Biochemist: A tryptophan sits on a strand at this site on the transcriptional repressor SdpR, with a lysine and several helix residues close by. We begin with a 67-residue helical minibinder.

Target: MNNNYGEYALIFKALSDATRLEILEMIKTKELCACHILKKFNITQPTLSYHMKILKDGELINCTKKGSWIHYSLNQEKIIELETFFRSLKK

Starting binder: GVKEIFKELEKELDKILEKYGSDDGVFYDMVFYQLEQAYKNGASEEELKKLKEKKLKEAEEYLKAAQ

Predicted complex (target, then binder):
């Protein structure tokens, strides 16, 4: 294991915000377009753009085009990686 | 028809995002959402074409300013 701690720093920075955690909870079992996500939060489109950019940079979400729409889903592979990392810190 | 209007919107919006190096999927979805809402609210085909052209112009300005 030769993980880049810079990558981990981006991930933990992405997780250090309540709105972003709520977004992840919304999409943990679903693929949602931005319009659906916006309906659940009282925020502007540029603000959501900011949050999604940070989540994407931390590789916590996947963005896929389905038809004409961009859909967002949780990157389960990254979540499993984080779980393994935390387990490795335990005695 | 209406289907063609949305297909053209997709093609042109893809070009604009690529032109400015943007991967802002939230902005992308909201442009489509605005036309879809106009259609659901009874906009004619002519009104949708005009709105499409307006939104494409606004998208270029928005993404240019975001650089």
């Amino acid at each position: 294991m030769n993980n880049n701690y810079g990558e981990y720093a981006l991930i933990f920075k992405a997780l250090s915000d309540a709105t972003r955690l709520e977004i992840l909870e919304m999409i943990k079992t679903k693929e949602l377009c931005a319009c659906h996500i916006l309906k659940k939060f009282n925020i502007t489109q540029p603000t959501l753009s900011y949050h999604m950019k940070i989540l994407k940079d931390g590789e916590l979400i996947n963005c896929t085009k389905k038809g004409s729409w961009i859909h967002y889903s949780l990157n389960q592979e990254k979540i499993i990686e984080l779980e393994t990392f935390f387990r490795s810190l335990k005695k | 028809g209406v289907k063609e209007i949305f297909k053209e919107l997709e093609k042109e919006l893809d070009k604009i995002l690529e032109k400015y190096g943007s991967d802002d999927g939230v902005f992308y979805d909201m442009v489509f959402y605005q036309l879809e809402q106009a259609y659901k609210n009874g906009a004619s085909e002519e009104e949708l074409k005009k709105l499409k052209e307006k939104k494409l112009k606004e998208a270029e300005e928005y993404l240019k300013a975001a650089q």

Structural biologist: Every structure and binding outcome we discuss is computed, not measured. Mutations are always in the binder, and each mutant is compared with the baseline, the best design so far.

Biochemist: In helix 2, Asp29 hydrogen-bonds to the target backbone at Ala34 and Ile70, Met30 touches Cys35, Leu38 and Gln45, and Phe32 meets Ser68 and Trp69. Could you check whether Asp29Gln/Met30Ala/Phe32Ile gives SdpR a stronger partner?

Structural biologist: No, a weaker one is predicted. Gln29 bonds to the target backbone at Ser68 instead of Ala34, while Ala30 and Ile32 only graze the surface. Binder Glu10 also loses its contacts, so several losses may contribute.

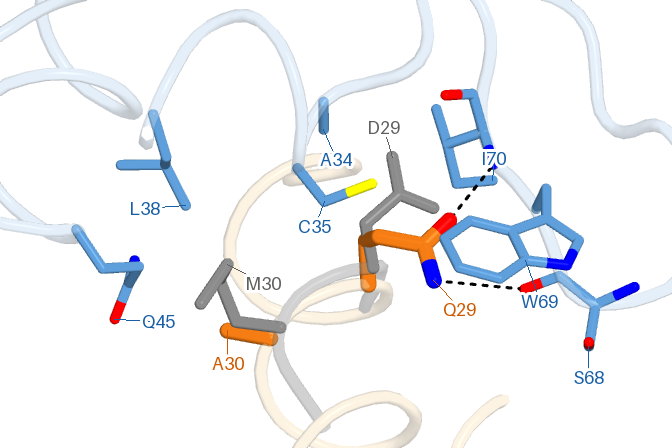
Asp29Gln/Met30Ala near target Ala34, Leu38 and Ile70, with old side chains gray, new ones orange and target residues blue. Each close-up shows one of several predicted models, with close polar atoms joined by dashes; the discussion ignores those that don't recur across predictions.

Biochemist: Glu10 in helix 1 pairs with target Lys65 and bonds to Ser68, loop residue Asp24 bonds to Ser49, and Phe27 in helix 2 rests on Gln45. Explain what Glu10Asp/Asp24Lys/Phe27Met does to binding.

Structural biologist: It severely impairs predicted binding. No reliable pose emerges, and I cannot separate the three mutations.

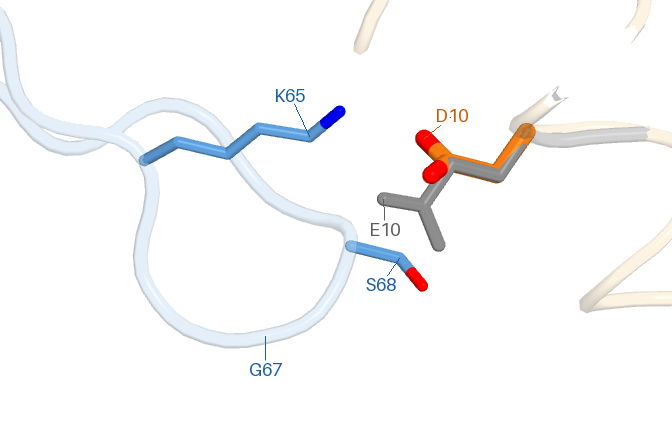
Glu10Asp near target Lys65 and Ser68, overlaid on the baseline pose.

Biochemist: Does Glu10Asn, at that same contact with Lys65 and Ser68, make the binder stickier?

Structural biologist: No, less sticky in the model. Asn10 hydrogen-bonds to Lys65 but loses Ser68, and a neutral amide cannot form a salt bridge. Negative charge probably helps here.

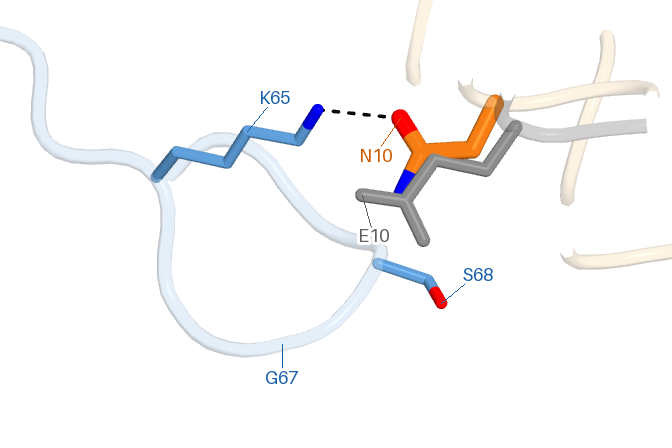
Glu10Asn beside target Lys65 and Ser68.

Biochemist: Is Asp24Met, which replaces the partner of target Ser49, a stronger binder?

Structural biologist: No, it is predicted to be far weaker, without a dependable pose. One mutation suffices, suggesting that the carboxylate's hydrogen bond, or its effect on the loop's shape, matters greatly.

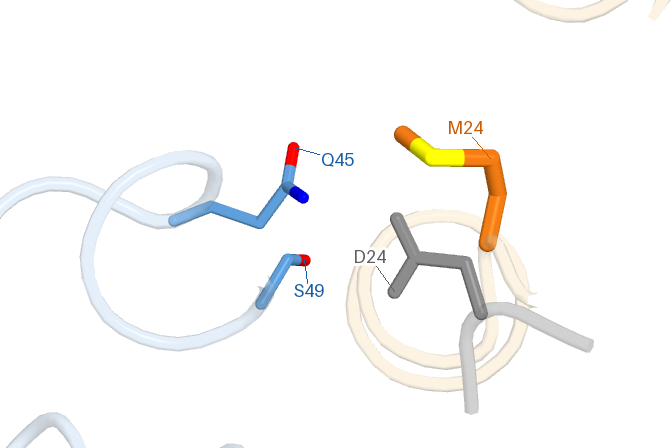
Asp24Met near target Gln45 and Ser49, overlaid on the baseline pose.

Biochemist: In helix 2, Gly25 skims target Ile70 and Tyr72, Val26 nestles among Ala34, Leu48, Ser49, Met52 and Tyr72, and Tyr33 touches Cys35 and Trp69. Does Gly25Phe/Val26His/Tyr33Ile give SdpR a stronger partner?

Structural biologist: No, a much weaker one by prediction, with no settled placement. Two new rings may crowd the snug, largely nonpolar patch around Val26, though none of these mutations is isolated.

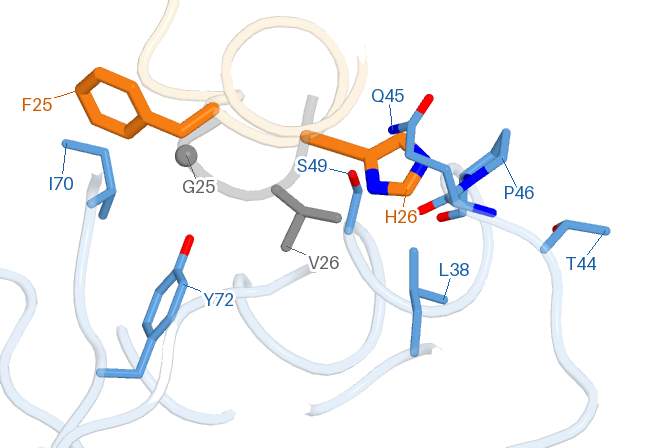
Gly25Phe/Val26His near target Ser49, Ile70 and Tyr72, overlaid on the baseline pose.

Biochemist: Asp14 in helix 1 also pairs with target Lys65, while Met30 and Phe32 cover Leu38 and Trp69. What does Asp14Lys/Met30Leu/Phe32Trp do to binding?

Structural biologist: Modelled binding suffers badly, and the pose is uncertain. Lys14 would replace attraction to Lys65 with repulsion, but either packing change could also hurt.

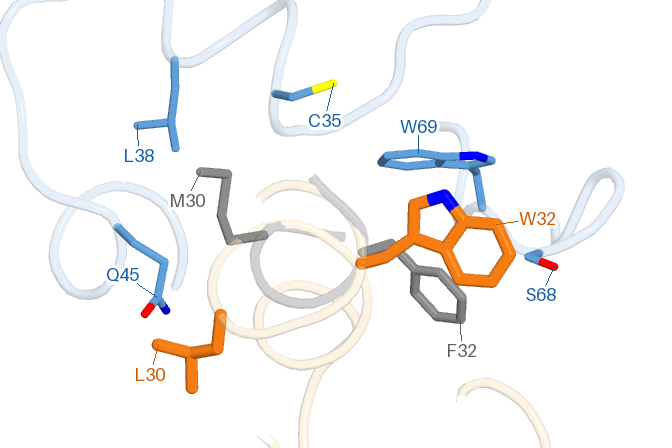
Met30Leu/Phe32Trp near target Leu38 and Trp69, overlaid on the baseline pose.

Biochemist: Asp29 holds the target backbone, Phe32 touches Trp69, and Tyr62 in helix 3 bonds to Gln45. Does Asp29Val/Phe32Thr/Tyr62Gln make the binder stickier?

Structural biologist: No, far less sticky in the prediction, which finds no convincing arrangement. Valine's side chain cannot make Asp29's hydrogen bonds, one plausible cause among three.

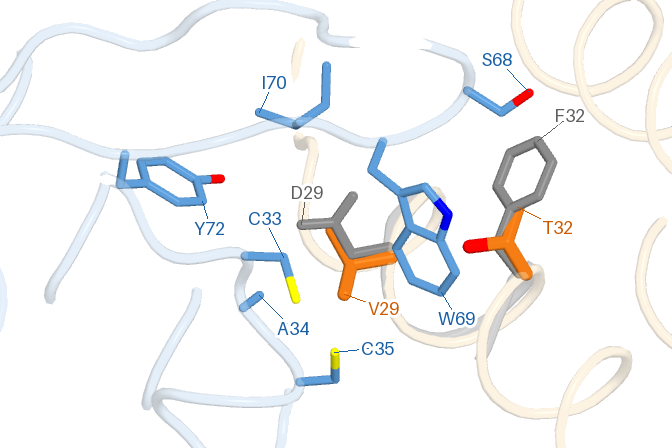
Asp29Val/Phe32Thr near target Ala34, Trp69 and Ile70, overlaid on the baseline pose.

Biochemist: Phe32 and Tyr33 share target Trp69, and Tyr62 bonds to Gln45. Is Phe32Met/Tyr33Phe/Tyr62Phe a stronger binder?

Structural biologist: No, it is computed to be weaker. Phe33 keeps Cys35 and Trp69, but Met32 loses Ser68, and Phe62, lacking the hydroxyl, makes no lasting contact. Either loss could be responsible.

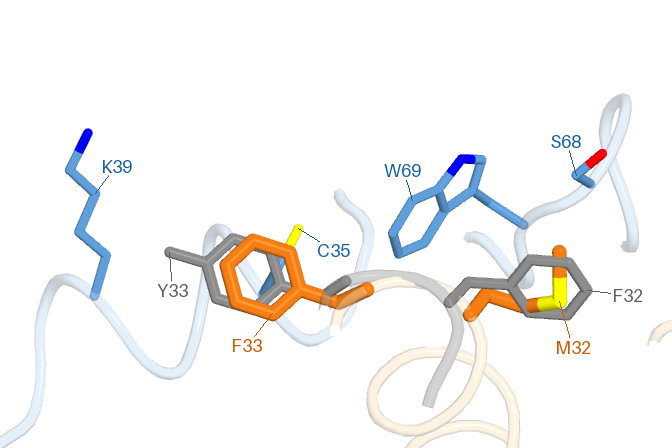
Phe32Met/Tyr33Phe beside target Cys35, Ser68 and Trp69.

Biochemist: Phe27 and Tyr62 both meet target Gln45, and Tyr33 lies against Cys35 and Trp69. Could you check whether Phe27Gln/Tyr33Ile/Tyr62Phe makes a stronger partner?

Structural biologist: It makes a far weaker predicted partner, with no trustworthy pose. Altering both partners of Gln45 may be costly, and β-branched isoleucine suits helices less well than many residues.

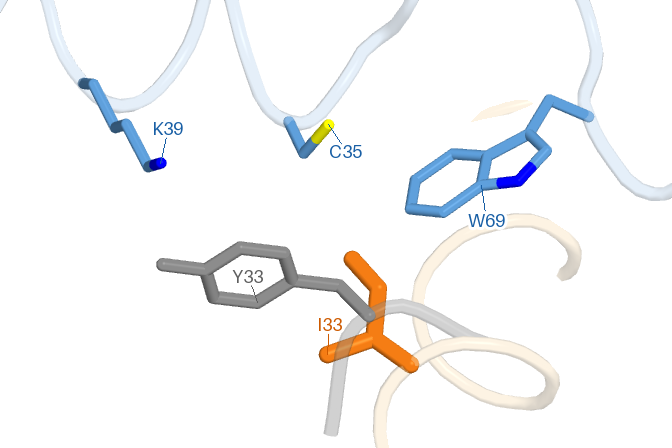
Tyr33Ile near target Cys35 and Trp69.

Biochemist: Glu10 and helix 2's Tyr28 both engage target Lys65, Tyr28 also touches Ile70, and Tyr33 meets Cys35 and Trp69. Explain what Glu10Asp/Tyr28Arg/Tyr33Ser does.

Structural biologist: It enhances predicted binding and becomes the baseline. Asp10 keeps the salt bridge and the Ser68 bond. Arg28 lies on Ile70 and gains a bond to the Ser68 backbone, perhaps outweighing its like charge near Lys65. Ser33 still touches Trp69, though both it and Met30 lose Cys35. No single mutation can take the credit.

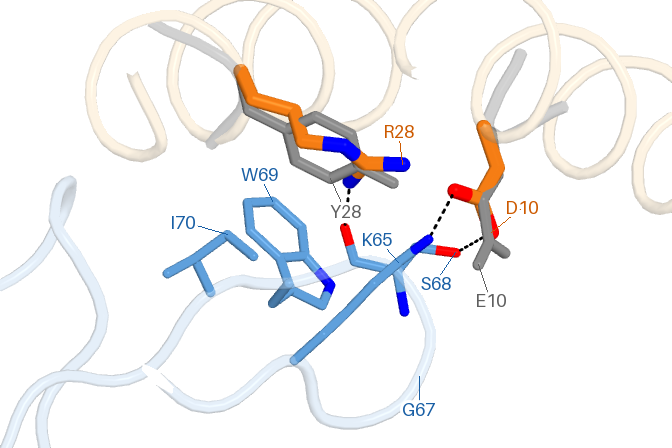
Glu10Asp/Tyr28Arg beside target Lys65, Ser68 and Ile70.

Biochemist: Phe32 still rests on target Ser68 and Trp69. Does Phe32Met alone make this baseline stickier?

Structural biologist: No, it is expected to be less sticky. Met32 keeps only Trp69, Asp29 loses Ala34, and Val26 loses its packing on Tyr72. In this setting the ring may help seat the helix.

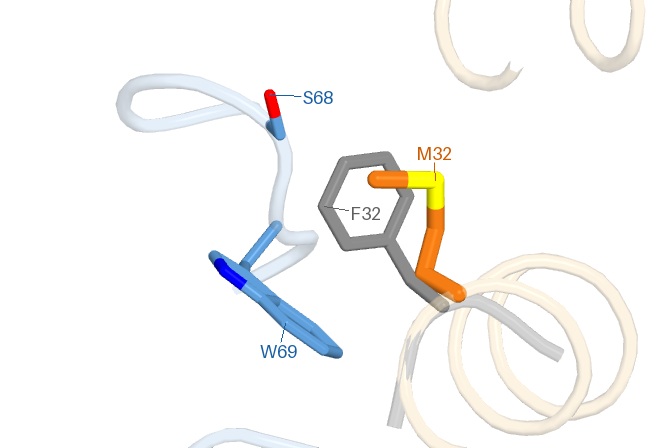
Phe32Met beside target Ser68 and Trp69.

Biochemist: Phe27 touches only target Gln45. Is Phe27Leu a stronger binder?

Structural biologist: Yes, stronger in the model, so it is carried forward. Leu27 keeps Gln45, and binder Val26 and Tyr62 now pack there too, although Val26 no longer packs on Tyr72. The smaller side chain probably lets its neighbors settle closer.

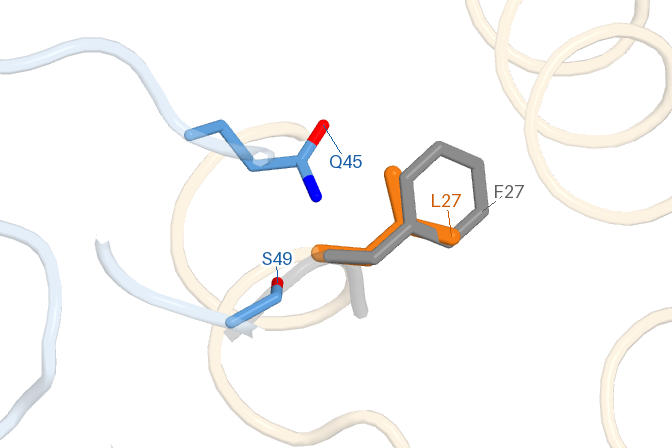
Phe27Leu near target Gln45 and Ser49.

Biochemist: Lys7 in helix 1 has no steady contact, Met30 touches target Leu38 and Gln45, and Phe32 meets Ser68 and Trp69. Does Lys7Glu/Met30Tyr/Phe32Met give SdpR a stronger partner?

Structural biologist: Yes, a stronger one is predicted, and all three enter the baseline. Glu7 stays clear of the target, while Tyr30 and Met32 keep their predecessors' partners, so the contacts don't explain the gain. Phe32Met alone hurt earlier: either its surroundings now suit it or the other mutations compensate.

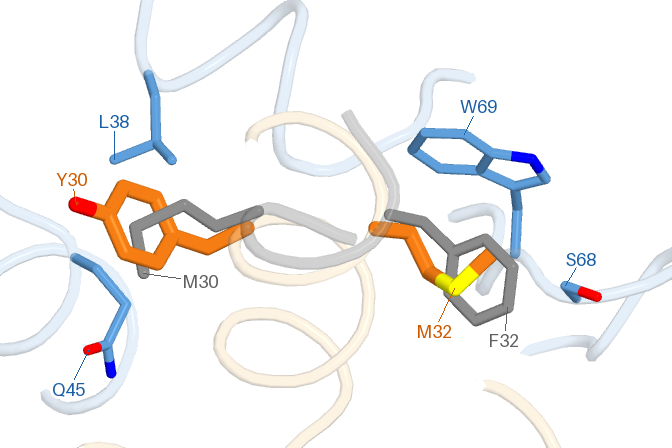
Met30Tyr/Phe32Met beside target Leu38, Gln45, Ser68 and Trp69.

Biochemist: Val26 sits among target Ala34, Leu48 and Met52, while Met32 and Ser33 touch Trp69. What does Val26Leu/Met32Lys/Ser33Pro do to binding?

Structural biologist: It sharply impairs computed binding, leaving no credible pose. Proline may disrupt helix 2, leucine may overfill valine's niche, and lysine puts charge at a packing position.

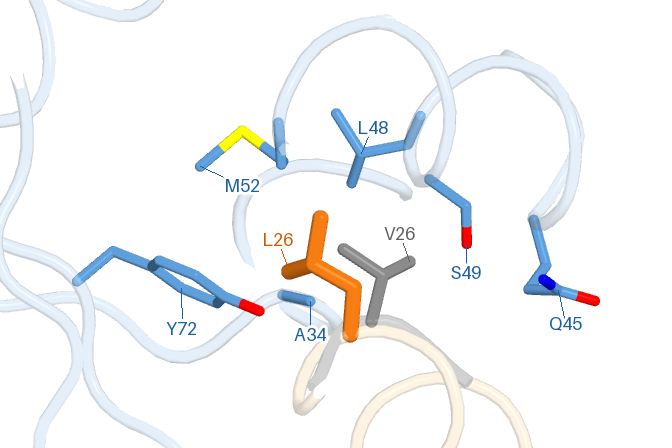
Val26Leu near target Ala34, Leu48 and Met52, overlaid on the baseline pose.

Biochemist: Asp10 engages target Lys65 and Ser68, Asp24 bonds to Ser49, and Leu27 touches Gln45. Does Asp10Ala/Asp24Ala/Leu27Trp make the binder stickier?

Structural biologist: No, much less sticky by prediction, and it cannot be placed reliably. Two carboxylates disappear, and bulk returns where a smaller residue helped, so all three are suspects.

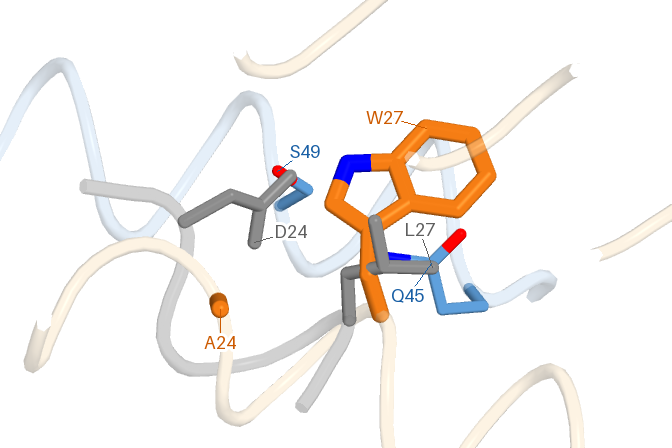
Asp24Ala/Leu27Trp near target Gln45 and Ser49.

Biochemist: Asp29 bonds to the target backbone at Ala34 and Ile70 and touches Trp69. Is Asp29Trp a stronger binder?

Structural biologist: No, it is modelled as far weaker. Trp29 packs against Ala34, Cys35, Leu38 and Trp69 but makes neither hydrogen bond. Binder Arg28 also loses Ser68 and Ile70, and Asp23 loses its backbone bond with target Lys56. Extra packing apparently cannot replace a small polar anchor.

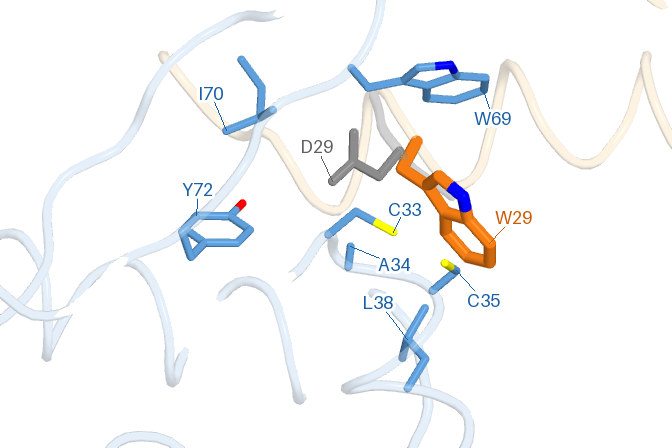
Asp29Trp among target Ala34, Cys35, Leu38, Trp69 and Ile70.

Biochemist: Which design comes out best overall?

Structural biologist: The one carrying Lys7Glu/Glu10Asp/Phe27Leu/Tyr28Arg/Met30Tyr/Phe32Met/Tyr33Ser. It is predicted to bind far better than the start, with a confidently modelled interface.

Final binder: GVKEIFEELDKELDKILEKYGSDDGVLRDYVMSQLEQAYKNGASEEELKKLKEKKLKEAEEYLKAAQ

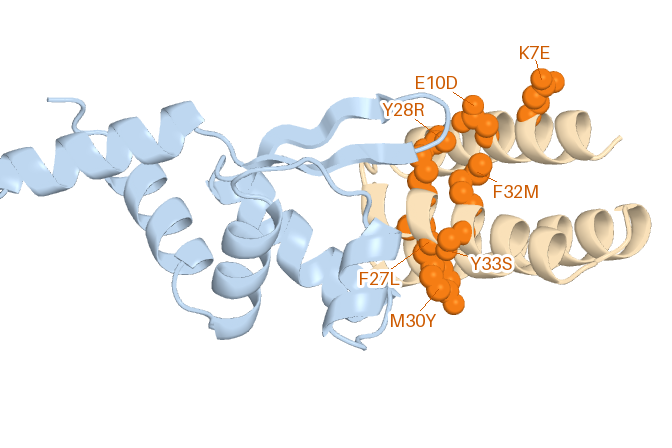
The final complex, with the target pale blue, the binder pale orange and changed side chains as orange spheres.

Biochemist: So what does this target want from a binder?

Structural biologist: The predictions favor aspartate at binder position 29 for the target backbone at Ala34 and Ile70, and at 24 for Ser49. They favor acids at 10 and 14 facing Lys65, and leucine over phenylalanine at 27 against Gln45. The best design also keeps Asp23 against Lys56 and compact Val26 against Ala34, Leu48 and Met52.

Support for the rest comes from combined mutations: Arg28 reaching the Ser68 backbone, Tyr30 over Leu38, a sizeable nonpolar residue at 32 with Ser33 beside Trp69, and Tyr62 retained near Gln45. The predictions argue against replacing Asp24 or Asp29 with hydrophobic residues and against removing the charge at 10. Less certainly, they disfavor extra bulk at 25 and 26 or proline within helix 2.